Side-chain replacements in a nanobody against archaeal NusA

The target was the probable transcription termination protein NusA from Archaea, possibly a single domain of it: MVRLKLDQETLGLSLLMERISGVRVKDCFRDEDVLYFVVSPGYLGKAIGKGGANIKKIQTELGKKIRIIEFRDNMIDFVKNVIYPLKVAEVVEEENIVYIKDPNKKTKSLLIGRDGKNLKLINRAVKRFFSVDDVKVI

The starting nanobody, numbered sequentially and not by an antibody scheme, was: EVQLVESGGGLVQPGGSLTLSCAASGFTFSDYFMAWYRQAPGKKRELVAFITSHGLAAYMDSVKGRFTISRDNAKNSVYLQMNSLRAEDTAVYYCAALHKDGSTLSWGQGTLVTVSS

Modelled complex:
Amino acid sequence: MVRLKLDQETLGLSLLMERISGVRVKDCFRDEDVLYFVVSPGYLGKAIGKGGANIKKIQTELGKKIRIIEFRDNMIDFVKNVIYPLKVAEVVEEENIVYIKDPNKKTKSLLIGRDGKNLKLINRAVKRFFSVDDVKVI
Amino acid sequence: EVQLVESGGGLVQPGGSLTLSCAASGFTFSDYFMAWYRQAPGKKRELVAFITSHGLAAYMDSVKGRFTISRDNAKNSVYLQMNSLRAEDTAVYYCAALHKDGSTLSWGQGTLVTVSS
Repeated sequence: MVRLKLDQETLGLSLLMERISGVRVKDCFRDEDVLYFVVSPGYLGKAIGKGGANIKKIQTELGKKIRIIEFRDNMIDFVKNVIYPLKVAEVVEEENIVYIKDPNKKTKSLLIGRDGKNLKLINRAVKRFFSVDDVKVI
Repeated sequence: EVQLVESGGGLVQPGGSLTLSCAASGFTFSDYFMAWYRQAPGKKRELVAFITSHGLAAYMDSVKGRFTISRDNAKNSVYLQMNSLRAEDTAVYYCAALHKDGSTLSWGQGTLVTVSS
């Protein structure tokens, strides 16, 4: 189930992103100094542009770091897109908790981040679209 | 403190034109993205047009091709040129400001546009 959480100021930023890239934005949200855009399946490459031309122009015009995530209607697939480019052994859902599983300590450390900030971001991104209690790394 | 004062609203016939103006004070205008929003009776306030500090503009589909947002950084002013007006454009129009690093909009008090024959 897709849920758009565009508030008044993020809608304006989304229109600018659409103007630059030609790609409609499903959602826009902030985490610290980074602005995240969620785009429809199949549109990630167009949103980034050849040689990153679109994402670079968006970053210059908005004066912010930008990250673009491709939406998937399947929660597990969306989690995999949120953590991209990291590859993990398994992503599963059990009792309304998503588990990101990998035996590699370095991979798990990157997923969690300093003071857990990356895992908090993953939770925030996933919970904007899916009704899940938590996302954990194990 | 951000202060925004809209003007130029009024009664206009369908197909007509109006220009709205917004005078800004109390802040460094060039550090702000600017926007026009509108609120029709019984409806939520909605974005109309948005413009960056550098002048790049974007529009909601309902007004694209009919409305033009512009800004004059020397005059601390934002404008909305409204052409080919329709009854559905009837609303209170609000000027809004967003600091390029911020997340909270500042609002004017609005100006009424009525499109009626």

All structures and binding effects described here came from computational prediction, and none was measured.

Round 1 combined F33H, H54K and S103N. Phe33 in CDR1 had rested against target Leu13 and Leu62, His54 in CDR2 had grazed target Thr60 and Glu61, and Ser103 in CDR3 had grazed target Glu9 and Arg30. This form was predicted to grip the target more tightly than the start and became the reference, the design carried forward. Lys54 hydrogen-bonded to the target's Thr60 backbone and Asn103 settled against target Arg30, while His33 made only light contact. No single replacement could be credited.

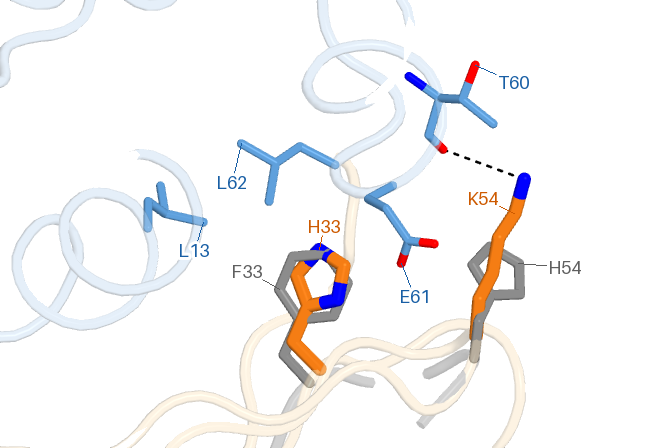
F33H and H54K beside target Leu13, Thr60, Glu61 and Leu62, with old side chains gray, new ones orange and target residues blue. Only one of the repeated predictions is pictured each time, with dashes for its possible hydrogen bonds; a bond that most other predictions lack is treated as absent in the text.

Round 2 tried D101E in CDR3, where Asp101 had brushed target Arg30, Gly63 and Lys64. The variant roughly matched the reference in modelled binding and was not kept. Glu101 still only brushed target Gly63 and Lys64, suggesting that a longer acid found little more to hold.

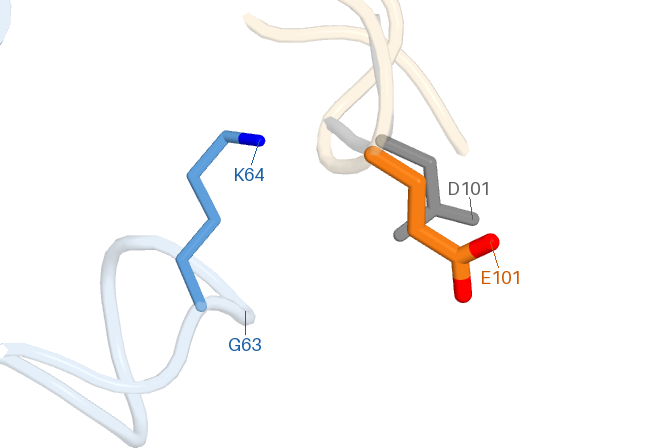
D101E near target Gly63 and Lys64.

Round 3 made F50G in CDR2, where Phe50 had covered target Gly12 and Leu13. This variant was predicted to bind worse, and Phe50 stayed. Gly50 made only faint contact with target Leu16. Because the target's Gly12 has no side chain, it probably leaves a hollow on the helix that a ring can fill and another glycine cannot.

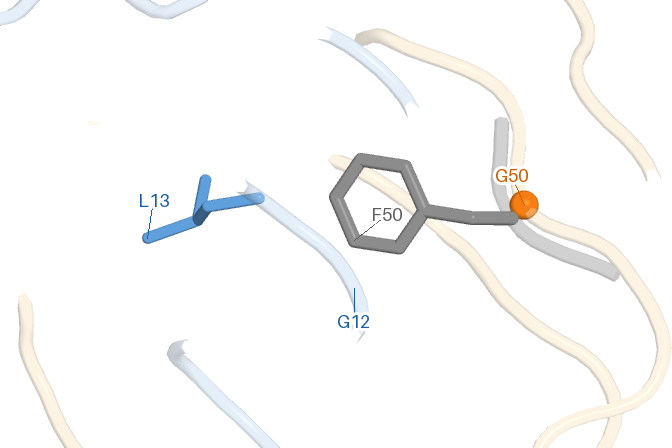
F50G facing target Gly12 and Leu13.

Round 4 tested H33T, at a histidine lightly touching target Leu13, Glu61 and Leu62. The replacement was computed to be strongly affinity-reducing and was dropped. The binder could not be placed reliably, so there were no new contacts to examine. A short, branched threonine may have been a poor substitute for a flat ring.

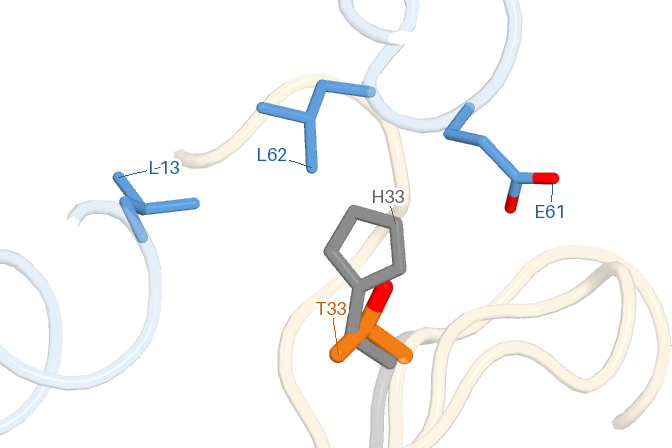
H33T with target Leu13, Glu61 and Leu62.

Round 5 introduced T104I in CDR3, where Thr104 had made no lasting contact with the target. The prediction was a tighter binder, which became the reference. Ile104 lay against target Glu9, plausibly using its larger nonpolar surface to cover the carbon stem of the glutamate. Elsewhere, binder His33 gained a hydrogen bond to the target's Leu62 backbone, and the backbone of binder Leu47 gained one to target Gln8.

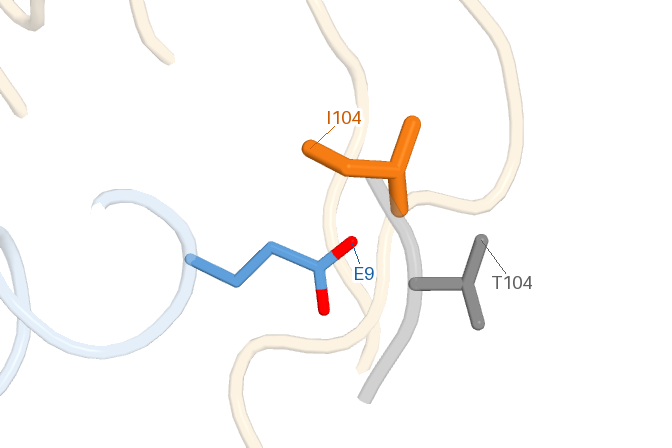
T104I next to target Glu9.

Round 6 tried H33N. His33 now both leaned on target Leu62 and bonded to its backbone. Binding was expected to be compromised, so histidine remained. Asn33 only skimmed that leucine and did not make the bond. Asparagine can often mimic the hydrogen bonding of histidine, but here it apparently lacked the reach or ring surface.

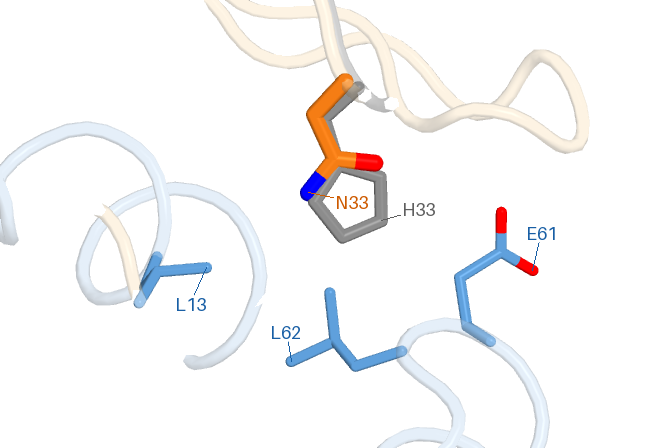
H33N beside target Leu13, Glu61 and Leu62.

Round 7 made K54Q, at a lysine lying along target Thr60 and Glu61. This form was predicted to grip about as tightly as the reference, which stood. Gln54 contacted target Thr60 and hydrogen-bonded to its backbone. The positive charge therefore seemed dispensable, despite the nearby glutamate.

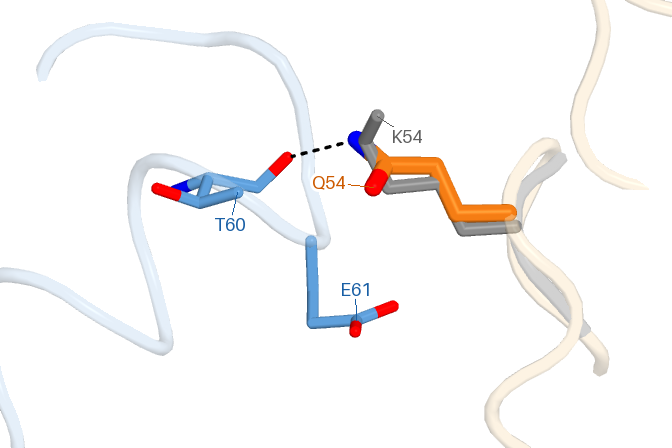
K54Q near target Thr60 and Glu61.

Round 8 combined F50Y, L56T and K100V. Phe50 had covered target Gly12, Leu13 and Leu16; Leu56 in CDR2 had nestled among target Leu16, Arg19, Ile20 and Glu61; and Lys100 in CDR3 had touched target Lys64. The variant fell far short of the reference in predicted binding and was discarded. No dependable bound arrangement emerged. Adding hydroxyls to a largely hydrophobic patch may have been costly, but the replacements were not separated.

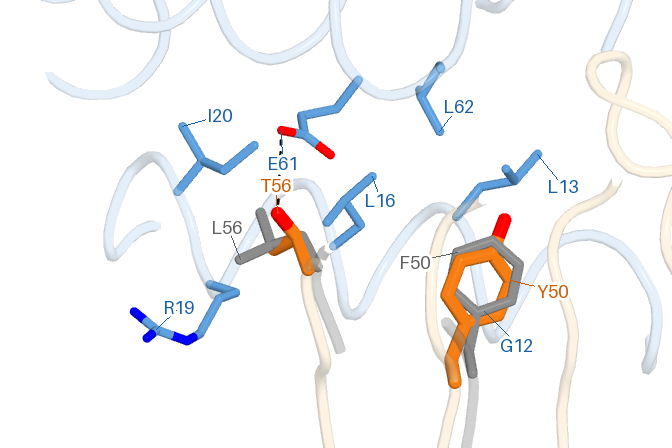
L56T and F50Y among target Gly12, Leu13, Leu16, Arg19, Ile20, Glu61 and Leu62.

Round 9 brought together K54A, A57S and I104M. Lys54 had contacted target Thr60 and Glu61, the backbone of Ala57 in CDR2 had bonded to target Arg19, and Ile104 had rested on target Glu9. This variant was modelled as binding far worse and was set aside. Ser57 kept the backbone bond and added another to the arginine, but Ala54 and Met104 made only glancing contacts. Lost packing may have outweighed the new bond, although the responsible replacement was unclear.

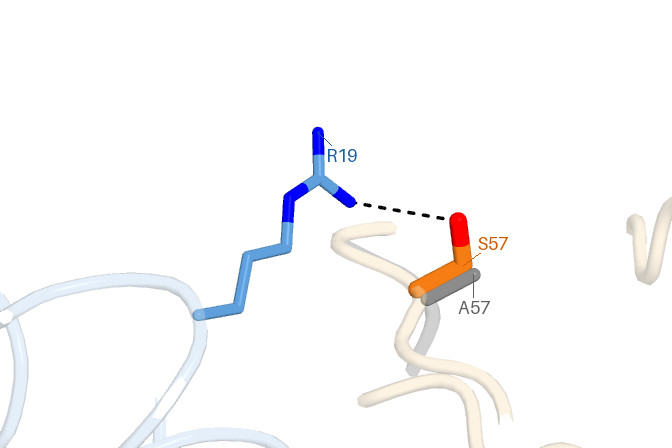
A57S beside target Arg19.

Round 10 tested K100W, at the lysine resting against target Lys64. The prediction classed it as affinity-reducing, and Lys100 was retained. Trp100 spread across target Arg30, Asp33, Leu35 and Lys64, while binder His33 lost both its packing and its hydrogen bond with target Leu62. The bulky ring seemed to have gained its contacts at the expense of the fit nearby.

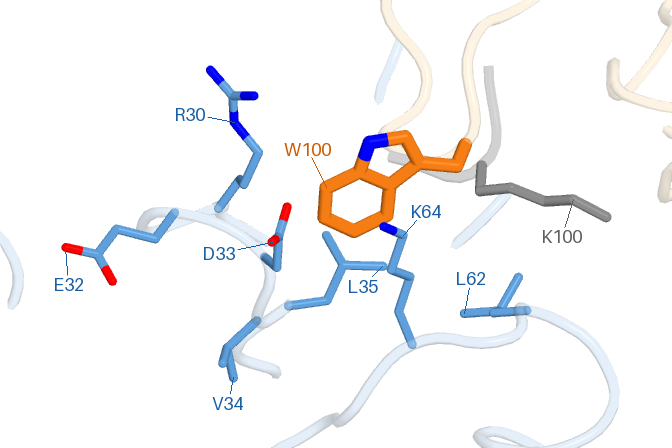
K100W with target residues including Arg30, Asp33, Leu35, Leu62 and Lys64.

Round 11 combined H33A with A58G and Y59F in CDR2. His33 had engaged target Leu62, Ala58 had sat against target Leu15 and Leu16, and Tyr59 had grazed target Leu15. The result was predicted to be a far looser binder and was not kept. Its position on the target was too uncertain to interpret. Loss of the His33 ring was a plausible cause given earlier rounds, but the other replacements could also have contributed.

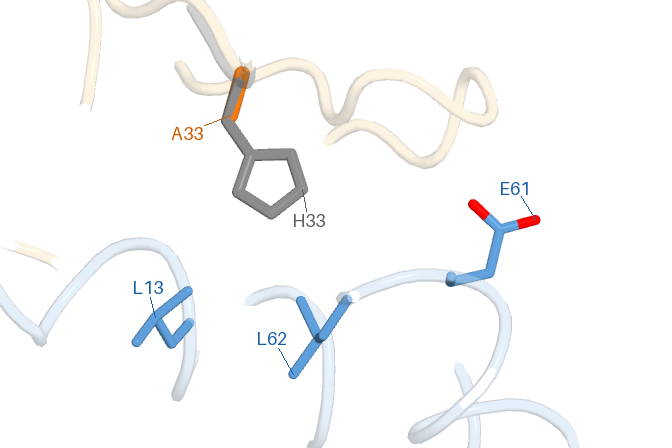
H33A laid onto the earlier design's pose, with target Leu13, Glu61 and Leu62.

Round 12 made K54H, restoring the starting residue where lysine had met target Thr60 and Glu61. Binding was expected to be essentially untouched, and the reference kept Lys54. His54 only brushed the same residues. This suggested that the gain in round 1 owed more to F33H, S103N or both.

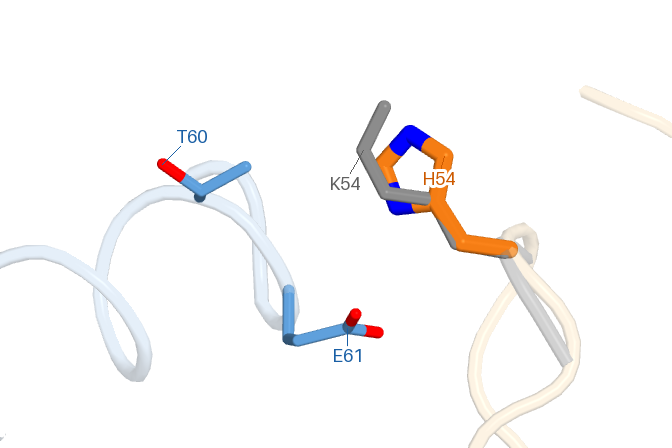
K54H next to target Thr60 and Glu61.

Round 13 tried F50T, at the ring covering target Gly12, Leu13 and Leu16. This form was predicted to grip less tightly and was dropped. Thr50 reached target Gly12 and Leu16 but not Leu13, and binder Leu56 lost contact with target Leu16, as it had with F50G. Phenylalanine probably both covered the helix and supported its neighbour's packing.

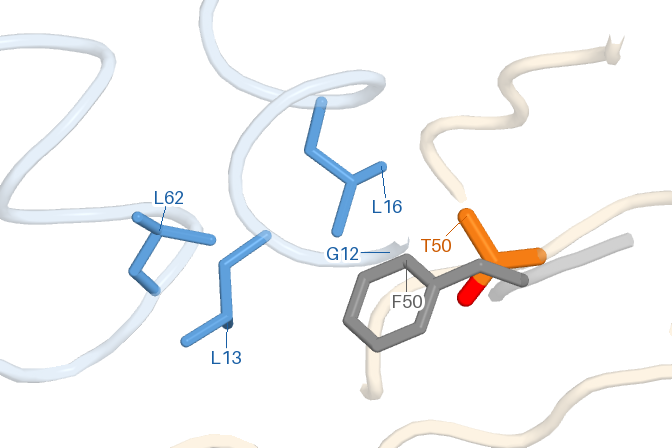
F50T facing target Gly12, Leu13, Leu16 and Leu62.

Round 14 introduced D101L. Asp101 by then lay against target Arg30 and bonded to it through its own backbone. The variant outperformed the reference in modelled binding and took its place. Leu101 preserved that bond and fitted against target Asp33, Leu35 and Lys64. A nonpolar side chain likely suited the target's leucine and the carbon chain of its lysine better than either acid had.

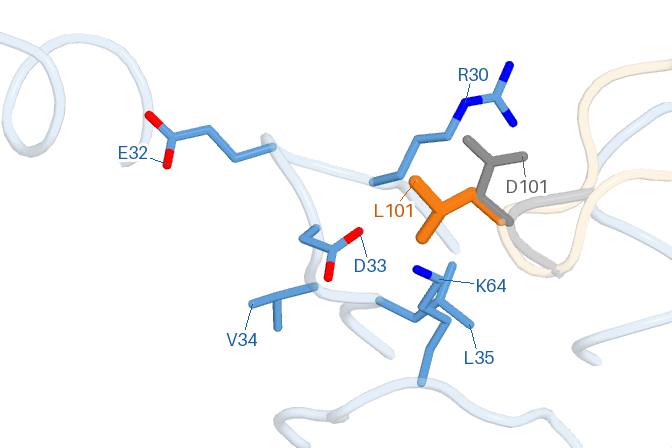
D101L among target Arg30, Glu32, Asp33, Val34, Leu35 and Lys64.

Round 15 made A57G, at the alanine whose backbone bonded to target Arg19. The variant was predicted to bind about the same, and Ala57 stayed. Gly57 made the same bond, so the methyl group appeared to add little.

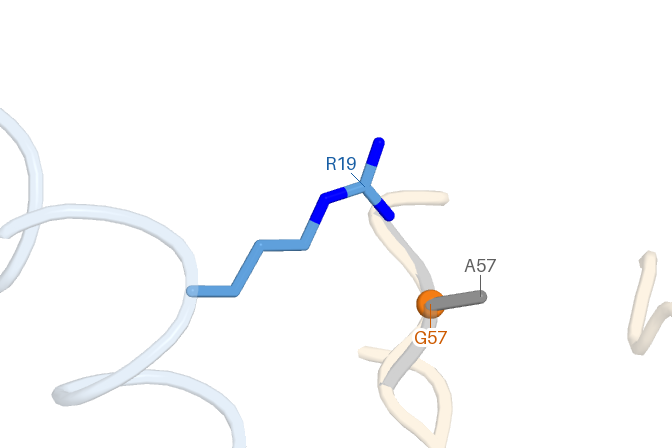
A57G near target Arg19.

Round 16 combined L56V, A57L and Y59F. Leu56 had contacted target Leu16, Arg19, Ile20 and Glu61, Ala57 had bonded to target Arg19, and Tyr59 had skimmed target Leu15. The set was computed to be strongly affinity-reducing and was discarded. Val56 no longer reached target Arg19 or Ile20, whereas Leu57 and Phe59 kept their predecessors' contacts. Binder His33 also lost its hydrogen bond. The shorter side chain at position 56 was a likely contributor, though it was not tested alone.

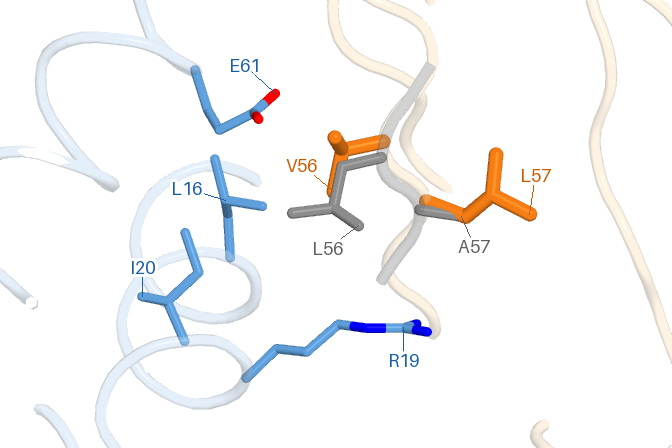
L56V and A57L with target Leu16, Arg19, Ile20 and Glu61.

Round 17 tested N103Y, where Asn103 had been in light contact with target Glu9 and Arg30. The predicted binder was neither tighter nor looser, and the reference stood. Tyr103 leaned on target Arg30, but the added contact apparently brought no net benefit.

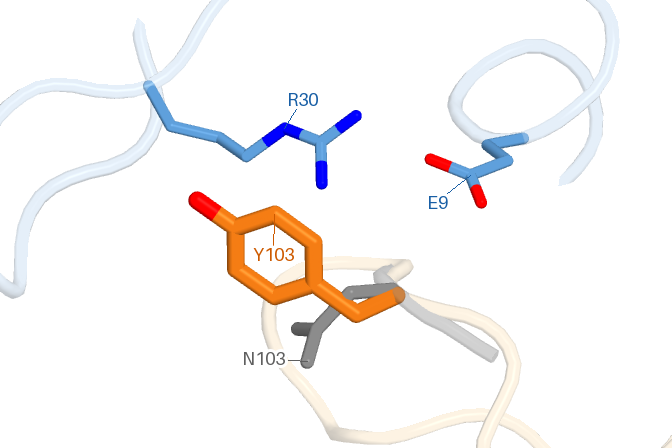
N103Y beside target Glu9 and Arg30.

The best design was that of round 14, carrying F33H, H54K, D101L, S103N and T104I. It was predicted to bind far better than the start, with a confidently modelled interface. Its sequence was: EVQLVESGGGLVQPGGSLTLSCAASGFTFSDYHMAWYRQAPGKKRELVAFITSKGLAAYMDSVKGRFTISRDNAKNSVYLQMNSLRAEDTAVYYCAALHKLGNILSWGQGTLVTVSS

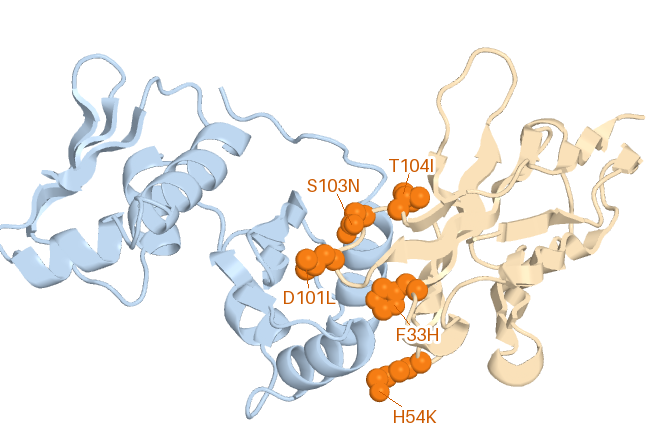
The final complex, with the target pale blue, the binder pale orange and side chains that differ from the start as orange spheres.

Overall, the predictions favored hydrophobic cover for the target helix spanning Leu11 to Ile20, supplied by the binder's Phe50 ring and full-length Leu56 alongside Leu47, Ala58 and Met60. They favored histidine at binder position 33, bonded to the target's Leu62 backbone, and aliphatic side chains in CDR3, with Leu101 by target Leu35 and Ile104 by target Glu9. Binder Tyr37 and Thr52 added hydrogen bonds to target Gln8 and Glu61 but were never varied. Binder positions 54, 57 and 103 tolerated the single replacements tried. The predictions disfavored smaller residues at binder positions 33 and 50, tryptophan at 100 and, on the weaker evidence of combined replacements, shorter branched residues at 56.